# Antibody Fv variants against Paenibacillus host factor-I protein

The target was host factor-I protein from Paenibacillus: MKLIDRYNIYFLSLSKITVFLSNGRIVRGHIIQLHDDFLSIHDRTYGPIDIPFQSVVAVAPMSNLRKRTKKKRVVRTQAIPLSQA

Starting Fv, with heavy (HC) and light (LC) chains each numbered sequentially: VH: QVQLQQPGAELVKPGASVKLSCKASGYTFTDSTMNWVKQRPGQGLEWIGNINPDDGITNYNEKFKRKATLTVDTSSSTAYMQLSSLTSDDSAVYYCVRQDTETLSWKYWGQGTLVTVSA VL: DIVMTQAAPSVSVTPGESVSISCRSSKSLLRLNGKPYLYWFLQRPGQSPQLLIYRVSNRASGVPDRFSGSGSGTAFTLRISRVEAEDVGVYYCLQMRDRPFTFGAGTKLELK

Folding the sequences together gives this model.
Amino acid sequence: MKLIDRYNIYFLSLSKITVFLSNGRIVRGHIIQLHDDFLSIHDRTYGPIDIPFQSVVAVAPMSNLRKRTKKKRVVRTQAIPLSQA
Amino acid sequence: QVQLQQPGAELVKPGASVKLSCKASGYTFTDSTMNWVKQRPGQGLEWIGNINPDDGITNYNEKFKRKATLTVDTSSSTAYMQLSSLTSDDSAVYYCVRQDTETLSWKYWGQGTLVTVSA
Amino acid sequence: DIVMTQAAPSVSVTPGESVSISCRSSKSLLRLNGKPYLYWFLQRPGQSPQLLIYRVSNRASGVPDRFSGSGSGTAFTLRISRVEAEDVGVYYCLQMRDRPFTFGAGTKLELK
Repeated sequence: MKLIDRYNIYFLSLSKITVFLSNGRIVRGHIIQLHDDFLSIHDRTYGPIDIPFQSVVAVAPMSNLRKRTKKKRVVRTQAIPLSQA
Repeated sequence: QVQLQQPGAELVKPGASVKLSCKASGYTFTDSTMNWVKQRPGQGLEWIGNINPDDGITNYNEKFKRKATLTVDTSSSTAYMQLSSLTSDDSAVYYCVRQDTETLSWKYWGQGTLVTVSA
Repeated sequence: DIVMTQAAPSVSVTPGESVSISCRSSKSLLRLNGKPYLYWFLQRPGQSPQLLIYRVSNRASGVPDRFSGSGSGTAFTLRISRVEAEDVGVYYCLQMRDRPFTFGAGTKLELK
């Protein structure tokens, strides 16, 4: 499977993805569109961001991450008997 | 076995709204995008839009953007499409269709709901 | 929007013979060495559409090998060899390169 085919799967399946950029920056969102030499992704802070394919180091789907991060807020308890509560 | 269960028919009056259901079973509901397709009697197929059940993100065909609203209820593994301001042009069979994640293929279709808009 | 054209609204075929159904797109369905996202469906009378071929040439599970797909960027063909009575229905192509996803108008297969 070529990387462009993977991008098409994410684009067409509405997958939320994490994109790792060559400058060390991370962008998360849904692919808005695929172009010949770049992808457009909706970033929560900056809106649409155009990412040249050559600037991408890695891509990861986020479908399972939401299951793990939906953990309940933890009610604090008095767990330490000496000085902390 | 993947199954998408839709009601067979809905009879509605012009100007009303209807909410069509599509109950999924035999797979993890949140893992696959759900598509909706319209077919007027004796006519071709039109894509209405889709929804990712994991986070509720939608895309609509512009033709249907003011007509259809797609939602999901993940607790019941059910996708919904609401059609508003019904007219005779909305009389059609409406299918839900599961999109396969790896092949992006539409192997599993509901049986369709026949919506009839009649005075 | 990508327009999908099935030039023949119907085709007639003698049982046991072969037929081809054509579909053309207004825009290439290719991206950079990627796969074309072109699909074929059969809708038999009174039934939901059935997937026959995905991504140009891959037969869906349970589809007989007498169905085959071929094509390139803008021109695609579904071939049905040894046509049987159960093949009667309307054949649709679908593109999933770009949203909105669009179908051809359909080609009705009839037996002589």

All structures, and each swap's effect on binding, were computed rather than measured.

## LC R31L + LC R97L

LC R31L + LC R97L scored far below the starting design. LC Arg31 had hydrogen-bonded to target Asn8, Gln33 and the Leu34 backbone, which a leucine side chain cannot do, while LC Arg97 had only grazed target Phe11. Losing those bonds may have mattered, but the variant could not be placed reliably on the target.

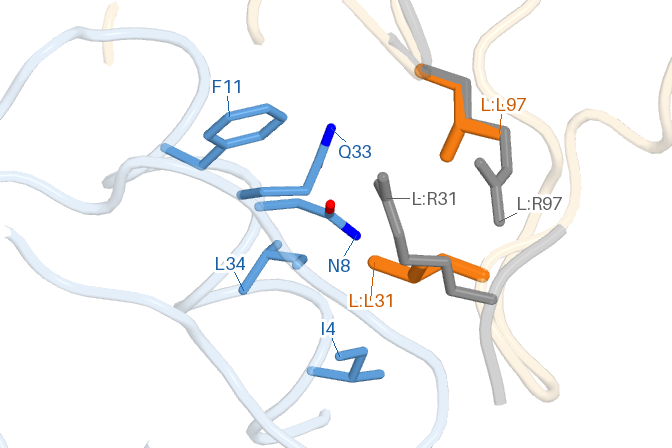
LC R31L + LC R97L laid onto the starting pose near target Ile4, Asn8, Phe11, Gln33 and Leu34, with old side chains gray, new ones orange and target residues blue. These views use one predicted model apiece and draw its polar contacts as dashes; the discussion ignores those that don't recur across predictions.

## HC D55N

The predicted effect of HC D55N was positive, making it the running best. HC Asp55 had hydrogen-bonded to target His30; asparagine, whose amide can donate hydrogen bonds, engaged the target Leu14 backbone instead. HC Asn52 added a bond to the target Ser13 backbone, and HC Ile57 settled against target Leu14 and Lys16, suggesting a closer fit of CDR-H2.

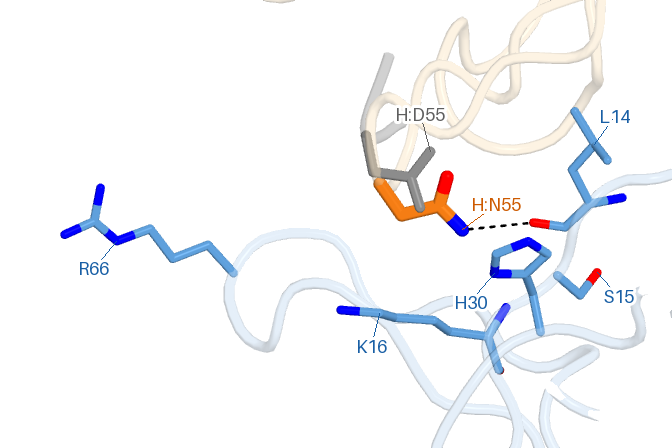
HC D55N beside target Leu14, Lys16 and His30.

## LC R97K

LC R97K ranked about level with the running best and was not kept. Lysine, like arginine, offered a positive charge and only brushed target Phe11. A new hydrogen bond from LC Tyr37 to target Asn8 brought no evident benefit.

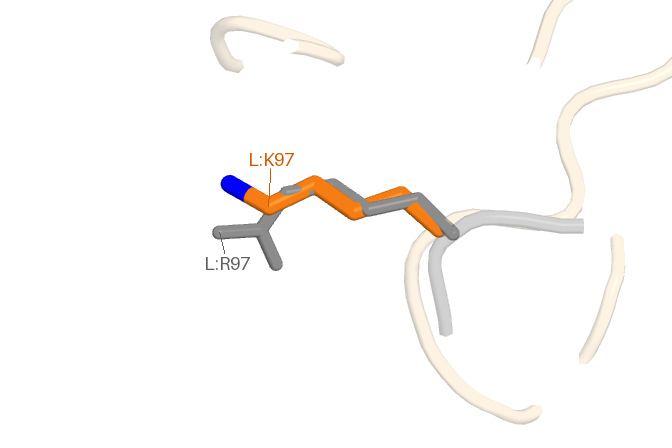
LC R97K, with no target residue near enough to be drawn.

## HC N55K + HC E102L

HC N55K + HC E102L ranked worse than the running best. HC Lys55 gave up the bond to the target Leu14 backbone and lay against target Lys16, which HC Ile57 no longer contacted. It also approached target Arg66, so charge repulsion may have contributed. HC residue 102 scarcely reached target Ile9 in either form.

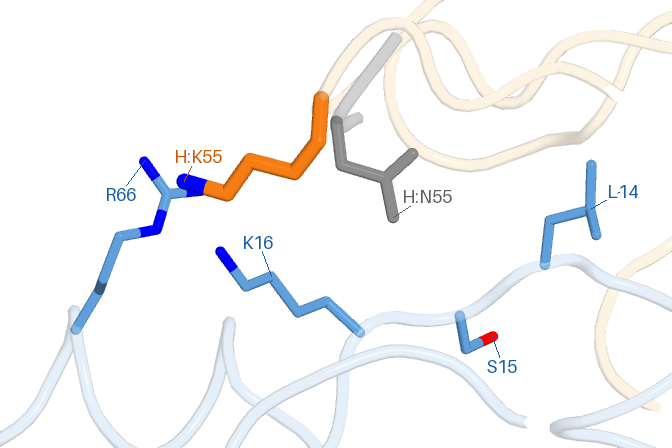
HC N55K beside target Leu14, Lys16 and Arg66.

## HC I57L

The predicted effect of HC I57L was neutral, and isoleucine stayed. Both isomers rested on target Leu14, Lys16 and His30, so this patch apparently accepted either branching pattern.

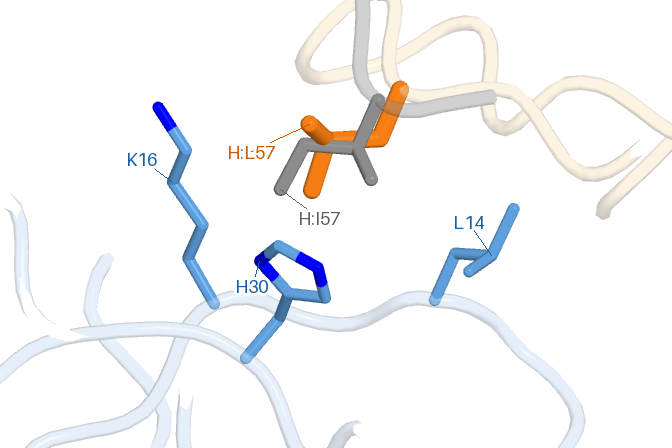
HC I57L against target Leu14, Lys16 and His30.

## HC Q99R + LC N33H

With HC Q99R + LC N33H, the design scored below the running best. HC Arg99 preserved glutamine's hydrogen bond to the target Leu12 backbone and added packing on target Leu12 and Ser13; LC His33, like asparagine, contacted target Lys2. Although CDR-L3 gained contacts, HC Thr33 lost its bond to the target Ser13 backbone, perhaps displaced by the larger arginine.

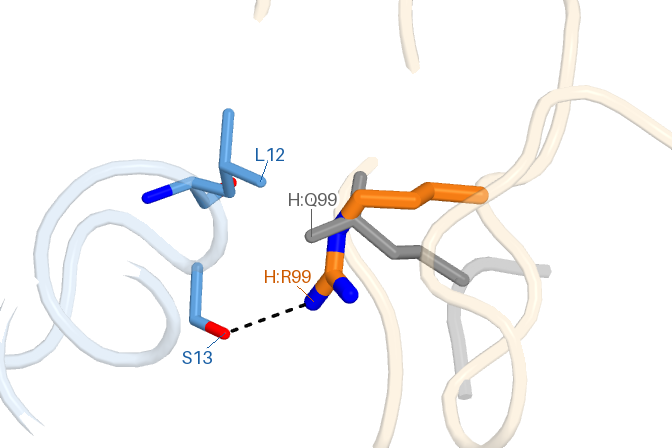
HC Q99R beside target Leu12 and Ser13.

## HC T33N + LC L32I

HC T33N + LC L32I had a negative predicted effect. HC Asn33 bonded to the backbones of target Leu12 and Ser13, where threonine had reached only the latter. LC Ile32 kept leucine's contact with target Asp36 but lost target Ile4. That hydrophobic loss possibly outweighed the added bonding, though neither swap was tested alone.

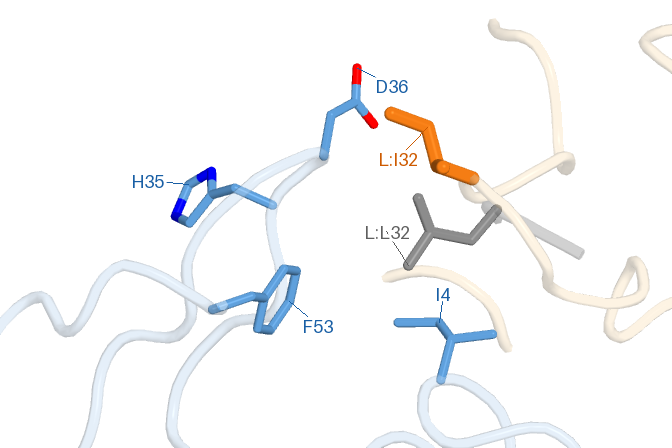
LC L32I near target Ile4, Asp36 and Phe53.

## HC I57Q + LC G34D

The variant carrying HC I57Q + LC G34D ranked worse than the running best. HC Gln57 gained a hydrogen bond to target His30 but lost isoleucine's packing on target Lys16. LC Asp34, replacing a barely engaged glycine, contacted target Ile4 and bonded to target Asn8, yet brought its negative charge near target Asp5. Repulsion or lost packing could have offset the gains.

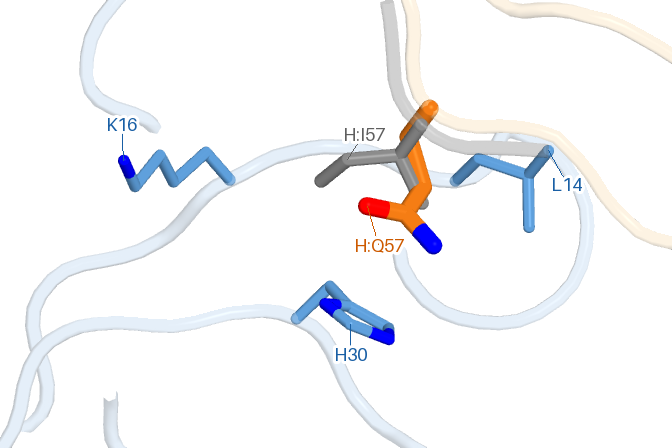
HC I57Q beside target Leu14, Lys16 and His30.

## HC L104I + LC G34S

HC L104I + LC G34S scored above the running best, and both swaps were carried forward. HC Ile104 covered target Ile9 and Leu12 as leucine had. Small, uncharged LC Ser34 met target Ile4 and hydrogen-bonded to target Asp5, which glycine had only skimmed. LC Arg55 also formed a salt bridge with that aspartate. The new contacts clustered around the serine, but either swap could have contributed.

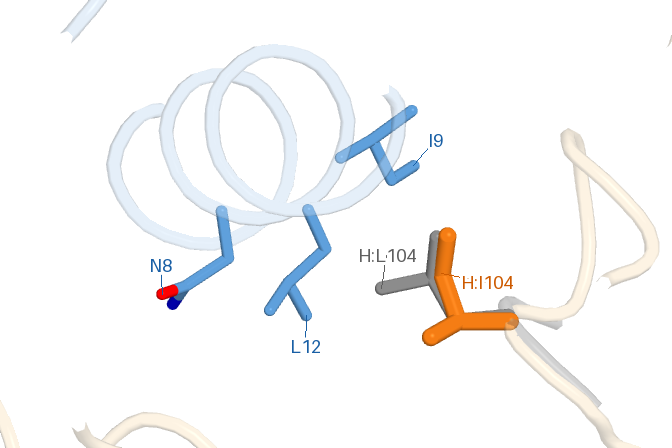
HC L104I beside target Asn8, Ile9 and Leu12.

## LC R31K + LC R99N

LC R31K + LC R99N left the ranking essentially unchanged and was set aside. LC Lys31 still rested on target Leu34 but lacked arginine's hydrogen bonds and its contact with target Ile4. LC Asn99 lost the bonds to the target Phe11 and Ile32 backbones. The contacts did not explain why these losses were tolerated.

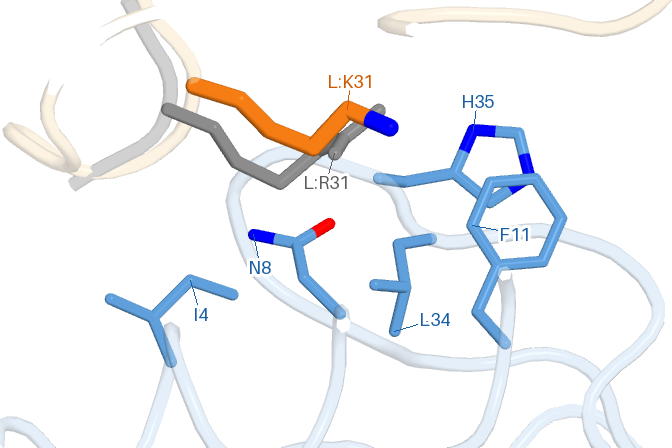
LC R31K near target Ile4, Asn8 and Leu34.

## LC R31V + LC M96I

For LC R31V + LC M96I, the predicted effect was negative. Short, nonpolar LC Val31 touched target Ile4 but no longer reached target Asn8 or Leu34, and LC Asn33 lost its backbone bond to target Lys2. LC Ile96 sat more firmly on target Leu12 than methionine had, apparently without compensating.

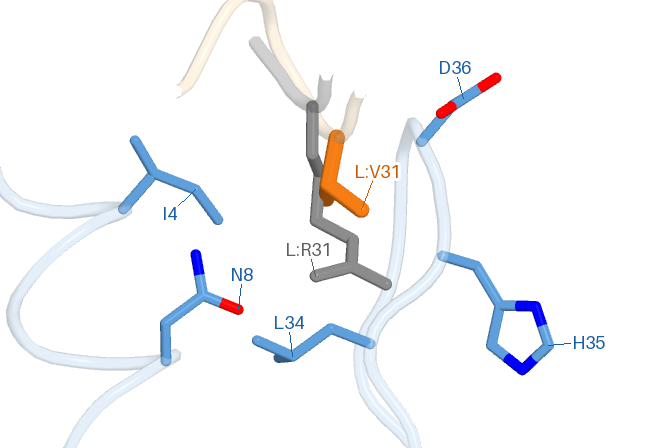
LC R31V near target Ile4, Asn8 and Leu34.

## HC I57Y + HC N59L

HC I57Y + HC N59L scored below the running best. HC Tyr57 retained isoleucine's partners, and HC Leu59 packed against target Leu14 and Ile32 where asparagine had made little contact. However, HC Asn55 lost its packing on target Lys16, LC Ser34 parted from target Ile4, and LC Asn33 lost its bond to target Lys2. Added bulk may have shifted the Fv.

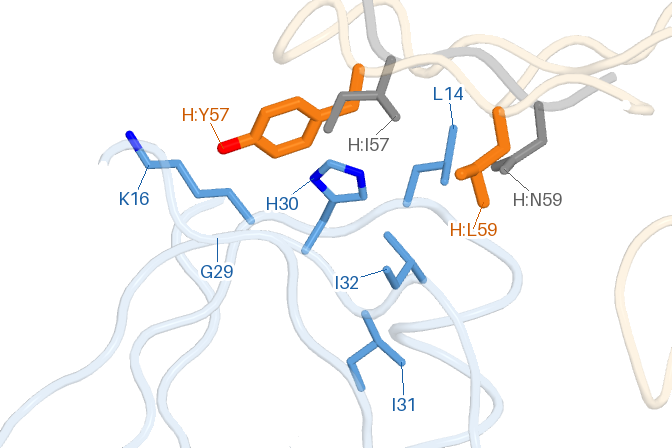
HC I57Y + HC N59L beside target Leu14, Lys16, His30 and Ile32.

## HC N59Y + LC R99N

HC N59Y + LC R99N roughly tied with the running best and was not adopted. HC Tyr59 reached target Ile32, which asparagine had not. LC Asn99 kept arginine's packing on target Phe11 and its bond to the target Ile32 backbone, while trading the target Phe11 backbone bond for one to target Gln33. Gains and losses seemed to balance.

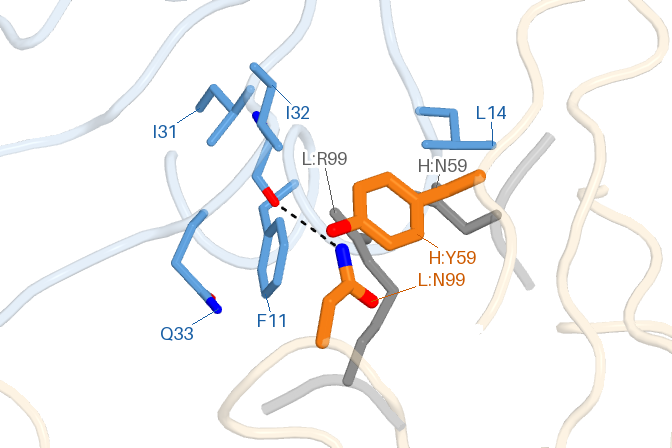
HC N59Y + LC R99N near target Phe11, Leu14, Ile32 and Gln33.

## LC R97K + LC R99F

LC R97K + LC R99F ranked better and became the running best. LC Phe99 exchanged arginine's bonds to the target backbone for packing across target Phe11, Leu12 and Leu14, a nonpolar patch suited to an aromatic ring. LC Lys97 lost the salt bridge that arginine had by then formed with target Asp36, while the LC Leu32 backbone gained a bond there. Since LC R97K alone had been neutral in an earlier background, phenylalanine was the likelier cause.

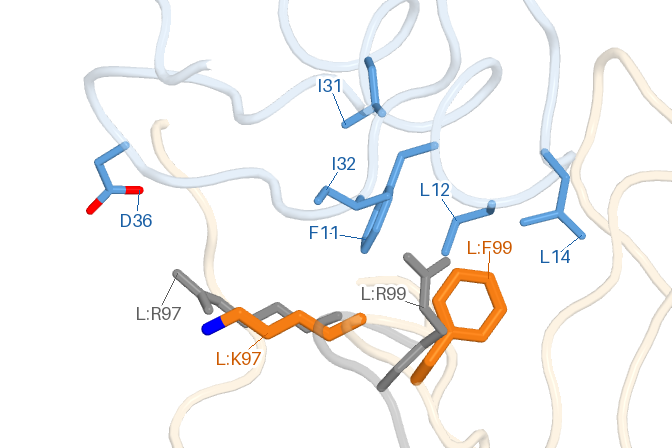
LC R97K + LC R99F near target Phe11, Leu12, Leu14 and Asp36.

## HC Q99Y + LC L32V

The predicted effect of HC Q99Y + LC L32V was strongly negative. HC Tyr99 pressed on target Leu12 and Ser13 without glutamine's hydrogen bond. HC Thr33 lost its bond to target Ser13 and HC Ile104 its packing on target Leu12, suggesting crowding. The shorter LC Val32 hardly reached target Ile4 and Asp36, both of which leucine had engaged.

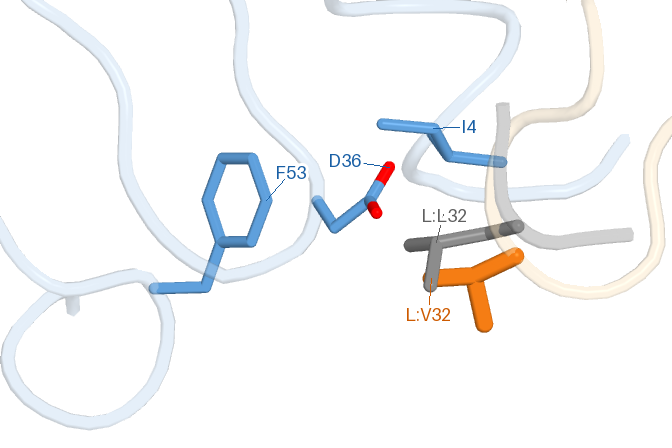
LC L32V near target Ile4, Asp36 and Phe53.

## HC D55N + HC L104I + LC G34S + LC R97K + LC R99F

The best design overall combined these swaps and ranked far better than the start, with a confidently predicted interface.

Final Fv: VH: QVQLQQPGAELVKPGASVKLSCKASGYTFTDSTMNWVKQRPGQGLEWIGNINPDNGITNYNEKFKRKATLTVDTSSSTAYMQLSSLTSDDSAVYYCVRQDTETISWKYWGQGTLVTVSA VL: DIVMTQAAPSVSVTPGESVSISCRSSKSLLRLNSKPYLYWFLQRPGQSPQLLIYRVSNRASGVPDRFSGSGSGTAFTLRISRVEAEDVGVYYCLQMKDFPFTFGAGTKLELK

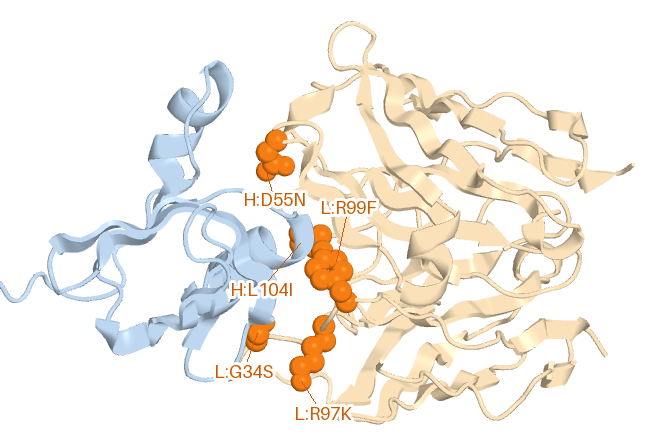
The final complex, with the target pale blue, the Fv pale orange and side chains differing from the start as orange spheres.

The predictions favored nonpolar cover for target Ile9, Phe11, Leu12 and Leu14, supplied by aromatic LC Tyr37, Phe99 and Phe101 and aliphatic side chains at HC 57 and 104. Alongside, they favored neutral polar residues bonding to the target backbone from Leu12 to Leu14: HC Thr33, Asn52, Asn55 and Gln99. Around target Ile4, Asp5 and Asn8, the preferred set was a long basic residue at LC 31, leucine at LC 32 and serine at LC 34, with LC Arg55 supplying a salt bridge.

The disfavored features, all inferred from paired swaps, were bulk at HC 99, glutamine or tyrosine at HC 57, nonpolar residues at LC 31, beta-branched ones at LC 32, and like charges beside target Asp5 or Arg66.